The nanobody covers a surface of its target, a periplasmic or secreted lipoprotein, where a proline-rich N-terminal stretch meets the hydrophobic face of the C-terminal helix. Charged side chains from the helices and nearby loops border this patch.

Target sequence: MPRLPPVSGQDLVRALKRLGFHEISQRGSHVKLRNGDTLCIVPLHRDLKKGTMAGILRQAKLSSEDVLKALMQ

Starting nanobody: DVQLVESGGGLVQPGGSLRLSCAASGFTVSRYLSGWFRQAPGKEREFIGAIVPGDGSTYYEVSEKGRFTISRDNSKNTLYLQMNSLRPEDTAVYYCAARVRRGDGPSRVYWGQGTLVTVSS

Structure prediction before any mutation:
């Protein structure tokens, strides 16, 4: 499974929207998104840390491949 | 200015091999997510695979695995696509692309103009 590149929170939010997520709220620097019954929270940091990325993908029930493809679009 | 220029396309017989090159300028290719796409006549552009910044880990789309290999030569700032066991259905225009962040702006995907690969007897 390939590693994800460094991305900003805003770039990840855009990628998640391409994957079917919708922004439902924002509190400070954190955006909550939903796709069906699935929720995830993305901090809008300039450079998301590897562990934070992994946690978001677990919440979103997405593979790194799904996100890689969405980032290249 | 960010530029990507593909080369190495041409006519090749089925079963043959071909290596495509993508010369990058205006950015350091090893710092950004980059990869290859192709578009056959009458079809949508298809993702082939990507190479991540830093250590150069690669990811390939599902089918046709093992025939195509993405690599990078950082000293030449160049991305490669090695294609083996070519088939007529591999006939397409091949594009390289890179997701580049310039200054404080958002990341953008930049595309080359493409190089034609024709696989035919």
């Amino acid at each position: 499974m390939p590693r994800l590149p460094p991305v900003s929170g805003q770039d990840l939010v855009r990628a998640l929207k391409r994957l079917g997520f919708h922004e439902i709220s924002q509190r400070g620097s954190h955006v909550k998104l939903r796709n069906g019954d699935t929720l995830c929270i993305v901090p809008l940091h300039r450079d998301l840390k590897k562990g934070t990325m992994a946690g978001i993908l677990r919440q979103a029930k997405l593979s790194s491949e799904d996100v890689l493809k969405a980032l290249m679009q | 200015d960010v530029q990507l220029v593909e080369s190495g396309g041409g006519l090749v017989q089925p079963g043959g091999s071909l290596r495509l090159s993508c010369a990058a300028s205006g950015f350091t290719v090893s710092r950004y997510l980059s990869g290859w796409f192709r578009q056959a006549p009458g079809k949508e552009r298809e993702f082939i695979g990507a190479i991540v910044p830093g250590d150069g880990s690669t990811y390939y789309e599902v089918s046709e695995k093992g025939r195509f290999t993405i690599s990078r030569d950082n000293s030449k700032n160049t991305l490669y696509l090695q294609m083996n066991s070519l088939r007529p259905e591999d006939t397409a225009v091949y594009y390289c692309a890179a997701r580049v962040r310039r200054g404080d702006g958002p990341s953008r995907v930049y595309w080359g103009q493409g190089t034609l690969v024709t696989v035919s007897s």

All structures and changes in binding described here are computed, not measured. Residues are numbered sequentially along each chain, without an antibody numbering scheme, and belong to the binder unless marked as the target's.

In the starting design, L33 of CDR1 lies against target P5, L68 and M72, while framework F37 and CDR3 V109 also cover target M72. Around them, D55, E61 and R99 form salt bridges with target R3, K69 and D11, respectively. Each candidate is made from and compared with the baseline, the best design so far.

Candidate 1 combines Y59K, A98L and R99M. In CDR2, Y59 rests on target P2, E65 and L68. In CDR3, A98 grazes target M72, and R99 meets target D11 and L71. Adding these substitutions is predicted to weaken binding. K59 contacts target R3 and L68, M99 keeps only target L71, and the salt bridges to target D11 and R3 disappear. Lost charge pairing is a plausible cause, though no substitution is isolated.

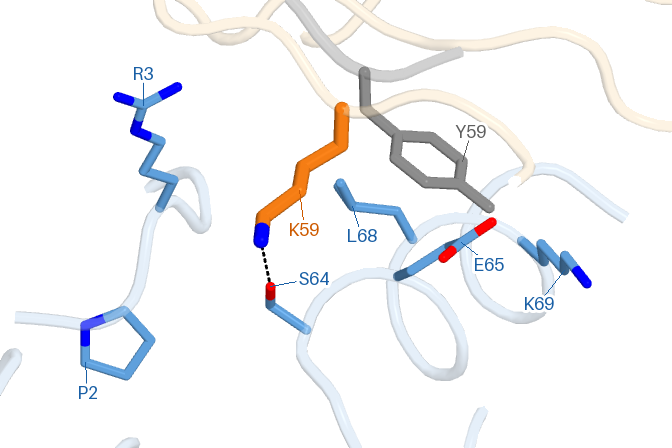
Y59K near target P2, R3, E65 and L68, with the old side chain gray, the new one orange and target residues blue. In every panel, a dashed line is a polar contact in that particular model; the text goes by what most predictions agree on, which may be fewer bonds.

Candidate 2 carries L33R, P53L and R99K, altering the leucine on the hydrophobic patch, the CDR2 proline against target P5 and the partner of target D11. The modelled interaction suffers greatly. The complex cannot be placed reliably, so the new contacts are unknown. A charge at position 33 may be costly in such nonpolar surroundings.

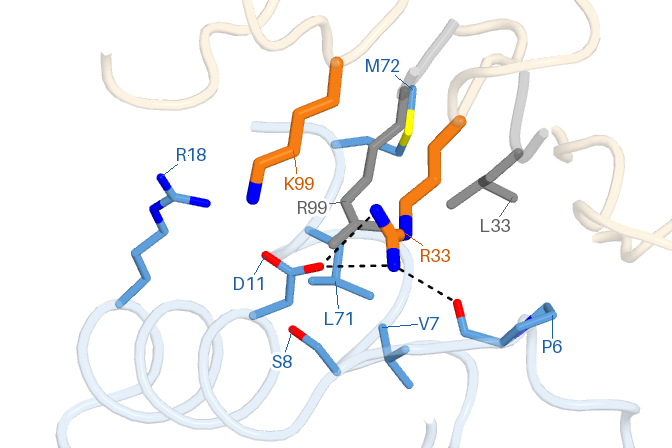
L33R and R99K, with target P6, V7, D11, L71 and M72.

Candidate 3 introduces P53V, D55E and R99H, where the baseline touches target P5, R3, and D11 with L71, respectively. This binder is expected to hold the target less tightly. V53 shifts to target P6, and E55 preserves the bridge to target R3. H99 reaches both former partners but forms no salt bridge, suggesting that a shorter, mostly neutral histidine replaces arginine poorly, although the other substitutions may contribute.

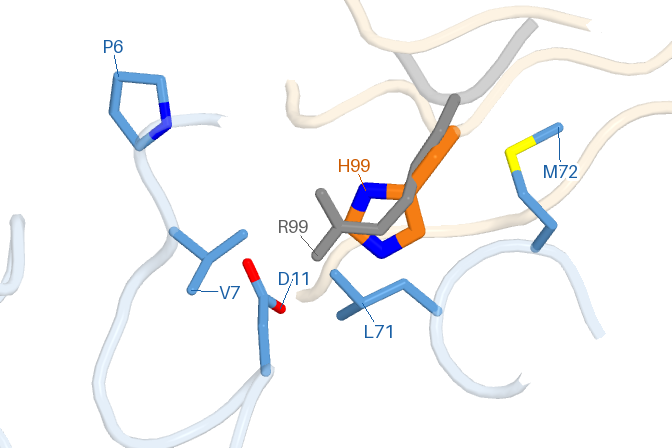
R99H beside target P6, V7, D11, L71 and M72.

Candidate 4 joins L33S and P53D, both at residues lying on target P5, with S107R, at a CDR3 serine hydrogen-bonded to target D11. Put simply, the predicted grip loosens. No dependable arrangement of the complex emerges, so the idea that polar replacements cover the hydrophobic patch poorly rests on chemistry alone.

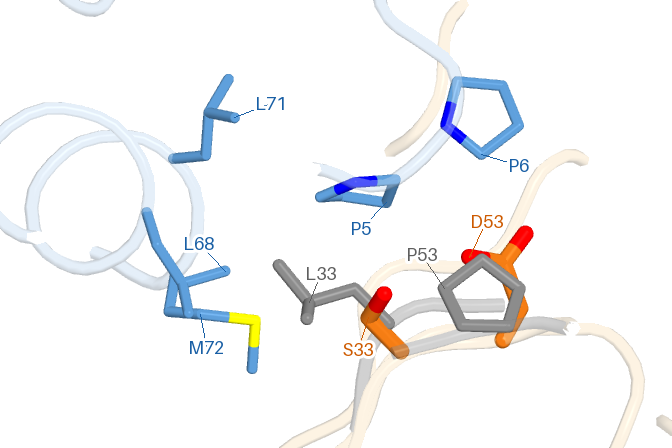
L33S and P53D, with target P5, P6, L68, L71 and M72.

Candidate 5 comprises V52I, Y59H and G105H. V52 in CDR2 only brushes target R3 and L68, Y59 covers target P2, E65 and L68, and G105 in CDR3 has no stable partner. Against the baseline, the computed result is better, and all three are carried forward. I52 now packs against target L68, H59 keeps the tyrosine's partners, and H105 remains unengaged. R101 also gains a hydrogen bond to the backbone of target R46. Isoleucine's extra carbon may fill a gap, but its share of the gain is unresolved.

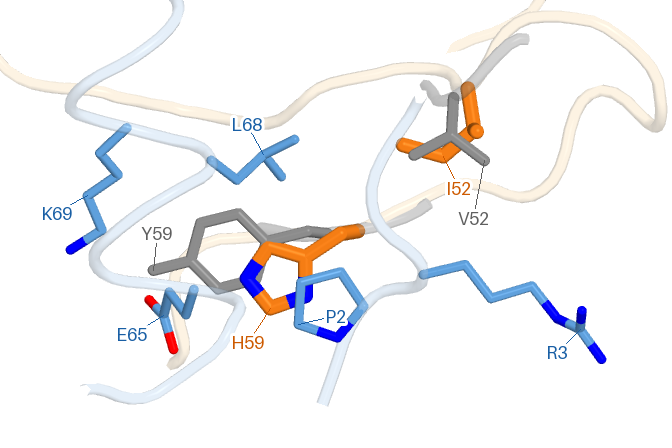
Y59H and V52I beside target P2, R3, E65, L68 and K69.

Candidate 6 changes CDR1 with Y32S and S34T. Y32 has no persistent target contact, and S34 scarcely reaches target M72. Relative to the baseline, the pair seems to favor complex formation in the model, and both are retained. The contacts stay essentially the same and do not explain the gain. An effect on the positioning of the intervening L33 is one possibility.

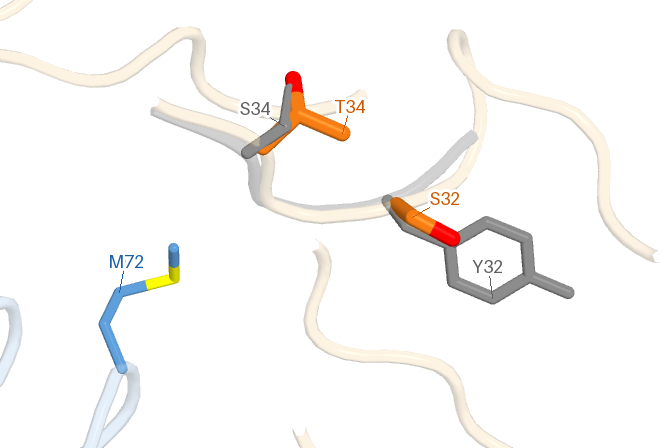
S34T and Y32S, with target M72.

Candidate 7 pairs I52M with P106K. I52 sits against target L68, while P106 in CDR3 skims target Q10, D11 and R14. Adding the pair should leave predicted binding about the same, so the baseline stands. M52 still covers target L68, and K106 stays peripheral. D104 gains contact with target R46, and H105 with target S8 and Q10, but R101 loses its hydrogen bond to target R46. These changes may offset one another.

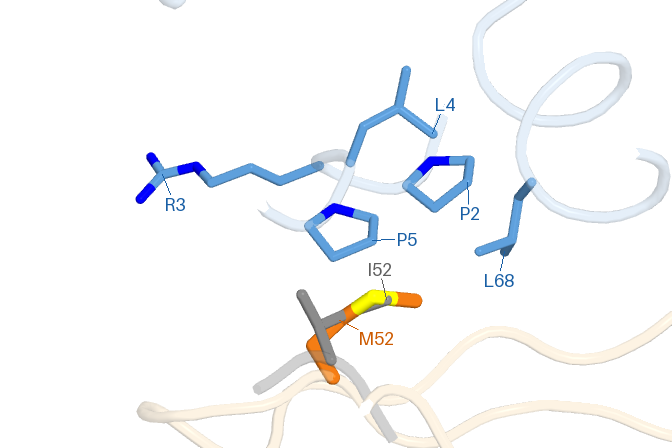
I52M beside target P2, R3, L4, P5 and L68.

Candidate 8 replaces the same lightly engaged proline through P106R alone. The predicted interaction benefits, and this becomes the baseline. R106 itself only grazes target S8 and D11. However, D104 settles against target R46, and H105 meets target Q10 and hydrogen-bonds through its backbone to target S8, while S107 loses a backbone hydrogen bond to target R14. Removing the rigid proline may let CDR3 fit more closely. The lysine candidate gains the same contacts without improving, so either the side chain's identity or the accompanying I52M probably matters too.

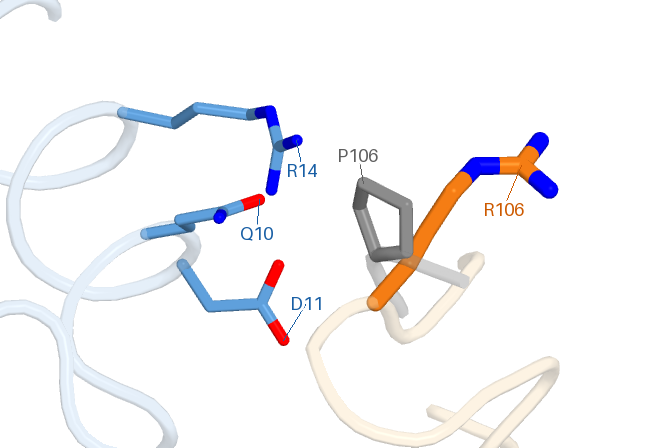
P106R near target Q10, D11 and R14.

Candidate 9 contains P53M and R101Y. P53 lies on target P5, while R101 in CDR3 bridges to target D47 and sits near the like charge of target R46. This binder is predicted to bind far less tightly. Y101 packs and hydrogen-bonds at target S8 and D11, but M53 has no lasting contact, I52 leaves target L68 for target L4 and P5, and H59 loses target P2 and a hydrogen bond to target E65. Disruption along CDR2 appears to outweigh the tyrosine's new contacts.

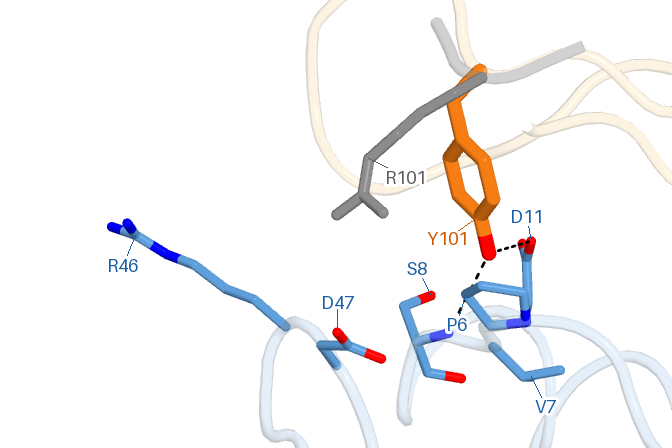
R101Y with target P6, S8, D11, R46 and D47.

Candidate 10 isolates R101Y, again replacing the partner of target D47. In short, the nanobody is expected to stick less well. Y101 finds no stable partner, D104 loses its salt bridge to target R46, and H105 leaves target Q10. Arginine therefore seems to help anchor CDR3 despite the nearby positive charge. The larger loss in candidate 9 points to an additional cost from P53M.

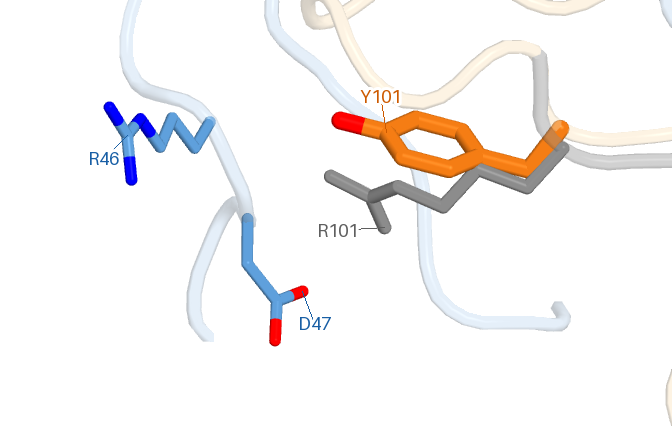
R101Y with target R46 and D47.

Candidate 11 couples T34V, at the fringe of target M72, with P53K, over target P5. The computed comparison with the baseline is far worse. V34 remains marginal and K53 reaches target P5 and P6, but L33 loses target P5. Hydrogen bonds from H59 to target E65 and from R99 to the backbone of target P6 also vanish. A long, charged residue may unsettle the fit that proline supports, though T34V could share the responsibility.

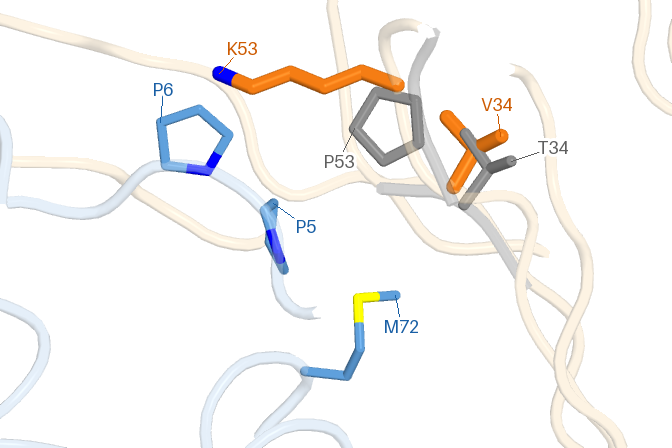
P53K and T34V, with target P5, P6 and M72.

Candidate 12 makes the single substitution L33E, at the leucine spanning target P5, L68 and M72. Relative to the baseline, it strongly disfavors the modelled complex. E33 retains target P5 and M72 but not target L68, and P53 slips from target P5 to P6. The likely penalty is that a carboxylate gives up water in a nonpolar site without gaining a compensating partner.

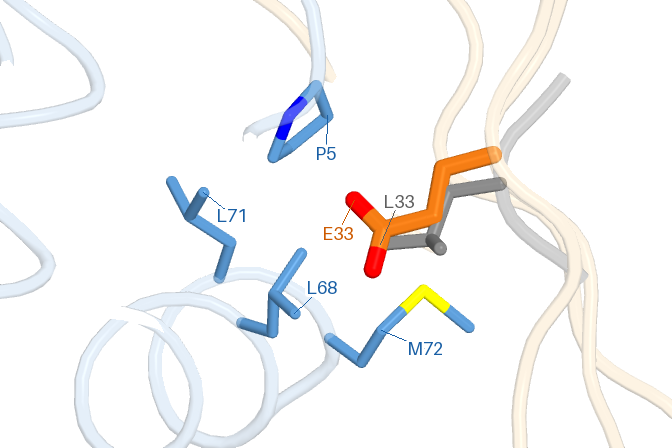
L33E among target P5, L68, L71 and M72.

Candidate 13 carries H105Y, at a histidine that touches target Q10 and R46 and bonds through its backbone to target S8. Adding it makes little difference to predicted binding, and it is not kept. Y105 preserves these contacts and adds target H45. The backbone bond needs no particular side chain, and either ring apparently suits this edge.

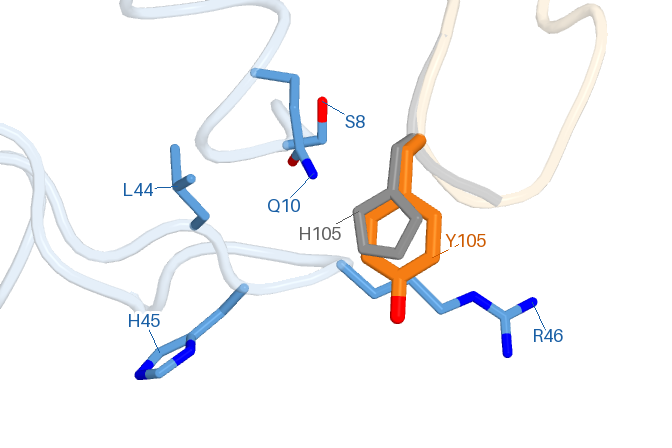
H105Y beside target S8, Q10, L44, H45 and R46.

Candidate 14 introduces A98L alone, where alanine makes only glancing contact with target M72. The computed interaction suffers. L98 has no consistent target contact, and the hydrogen bonds from H59 to target E65 and from R99 to target P6 are lost. The added bulk probably acts indirectly, perhaps by shifting the base of CDR3.

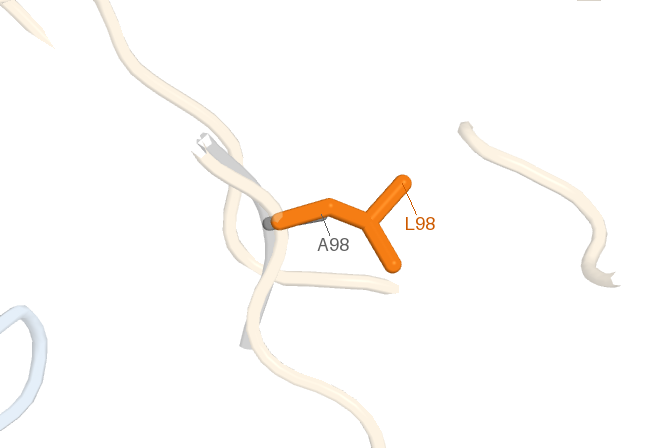
A98L, with no target residue close enough to be drawn.

Candidate 15 combines the reversions I52V and H59Y with H105Y. In the baseline, I52 contacts target R3 and L68, H59 target P2, E65 and L68, and H105 target S8, Q10 and R46. Following these substitutions, weaker binding is expected. V52 makes only faint contacts, Y59 adds target K69 but lacks the hydrogen bond to target E65, and Y105 again adds target H45. Since H105Y alone is about neutral, the loss probably arises at position 52, 59 or both.

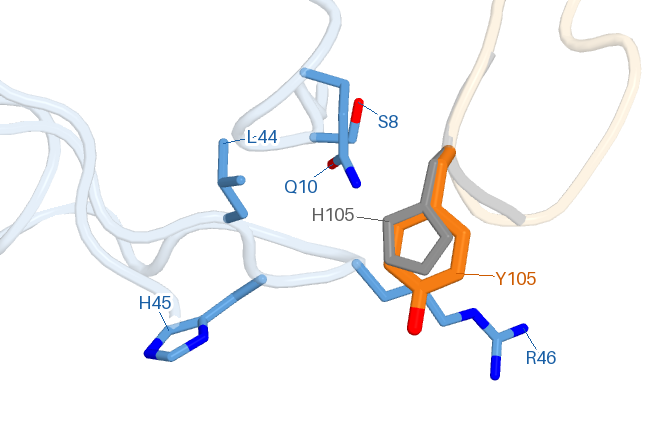
H105Y, with target S8, Q10, L44, H45 and R46.

Candidate 16 brings together L33V, on the hydrophobic patch, and D55L and D104Y, at the aspartates paired with target R3 and R46. Put simply, the binder is predicted to stick far less tightly. V33 falls short of target L68, L55 disengages, and Y104 touches target R46 without a salt bridge. P53 and H59 also lose target P5 and E65, respectively. Shorter hydrophobic reach and lost charge pairing may both contribute.

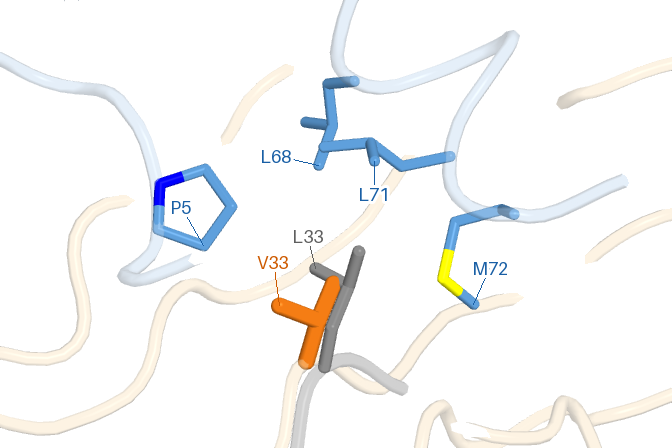
L33V among target P5, L68, L71 and M72.

Candidate 17 consists of I52P, D55Y and A97G. I52 lies on target R3 and L68, D55 pairs with target R3, and A97 in CDR3 just reaches target M72. Relative to the baseline, the set is computed to disfavor complex formation strongly. P52 only brushes target P2 and R3, Y55 has no stable partner, G97 remains marginal, and H59 loses target P2 and E65. Proline may distort CDR2 while tyrosine removes its charge anchor, but these effects cannot be separated.

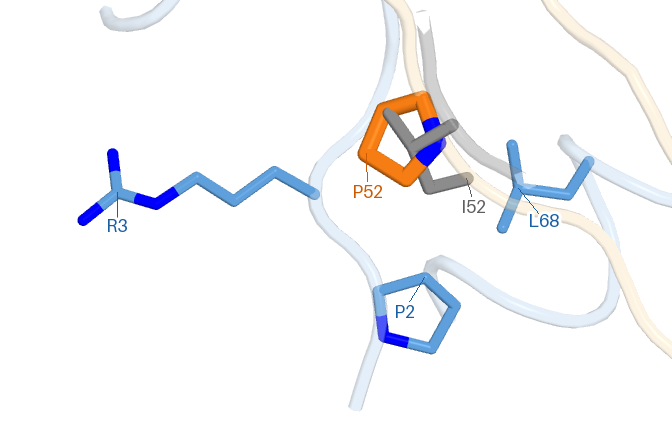
I52P near target P2, R3 and L68.

The best design overall is candidate 8, which carries Y32S, S34T, V52I, Y59H, G105H and P106R. Its predicted binding is far better than that of the starting nanobody, and its interface is modelled with confidence.

Final nanobody: DVQLVESGGGLVQPGGSLRLSCAASGFTVSRSLTGWFRQAPGKEREFIGAIIPGDGSTHYEVSEKGRFTISRDNSKNTLYLQMNSLRPEDTAVYYCAARVRRGDHRSRVYWGQGTLVTVSS

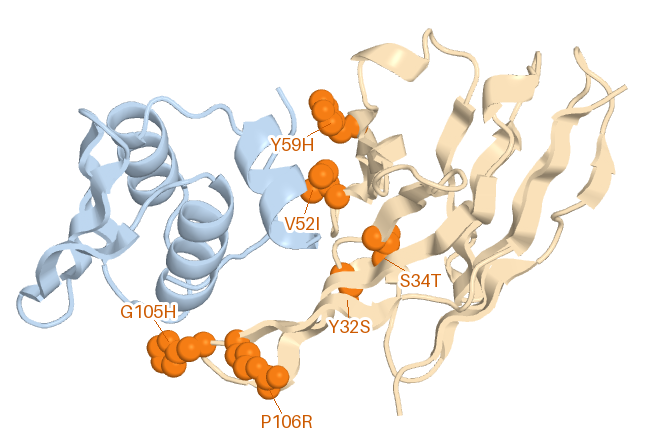
The whole final complex, with the target pale blue, the binder pale orange and side chains that differ from the start as orange spheres.

The predictions favor a binder with a closely fitted nonpolar center: leucine at 33 across target P5, L68 and M72, proline at 53 on target P5, and F37 and V109 over target M72. Beside it, they favor isoleucine at 52 together with histidine at 59, which cover target L68 and supply a hydrogen bond to target E65. The rim calls for complementary charges, with D55, E61 and D104 facing target R3, K69 and R46, and R99 and R101 facing target D11 and D47. Serine at 32 with threonine at 34, and arginine at 106, help despite little direct contact, while position 105 accepts histidine or tyrosine.

Single substitutions argue against a negative charge at 33, leucine's bulk at 98 and tyrosine at 101. Combined substitutions also suggest, less directly, avoiding a smaller residue at 33, replacement of P53 and removal of the charges that form the rim's salt bridges.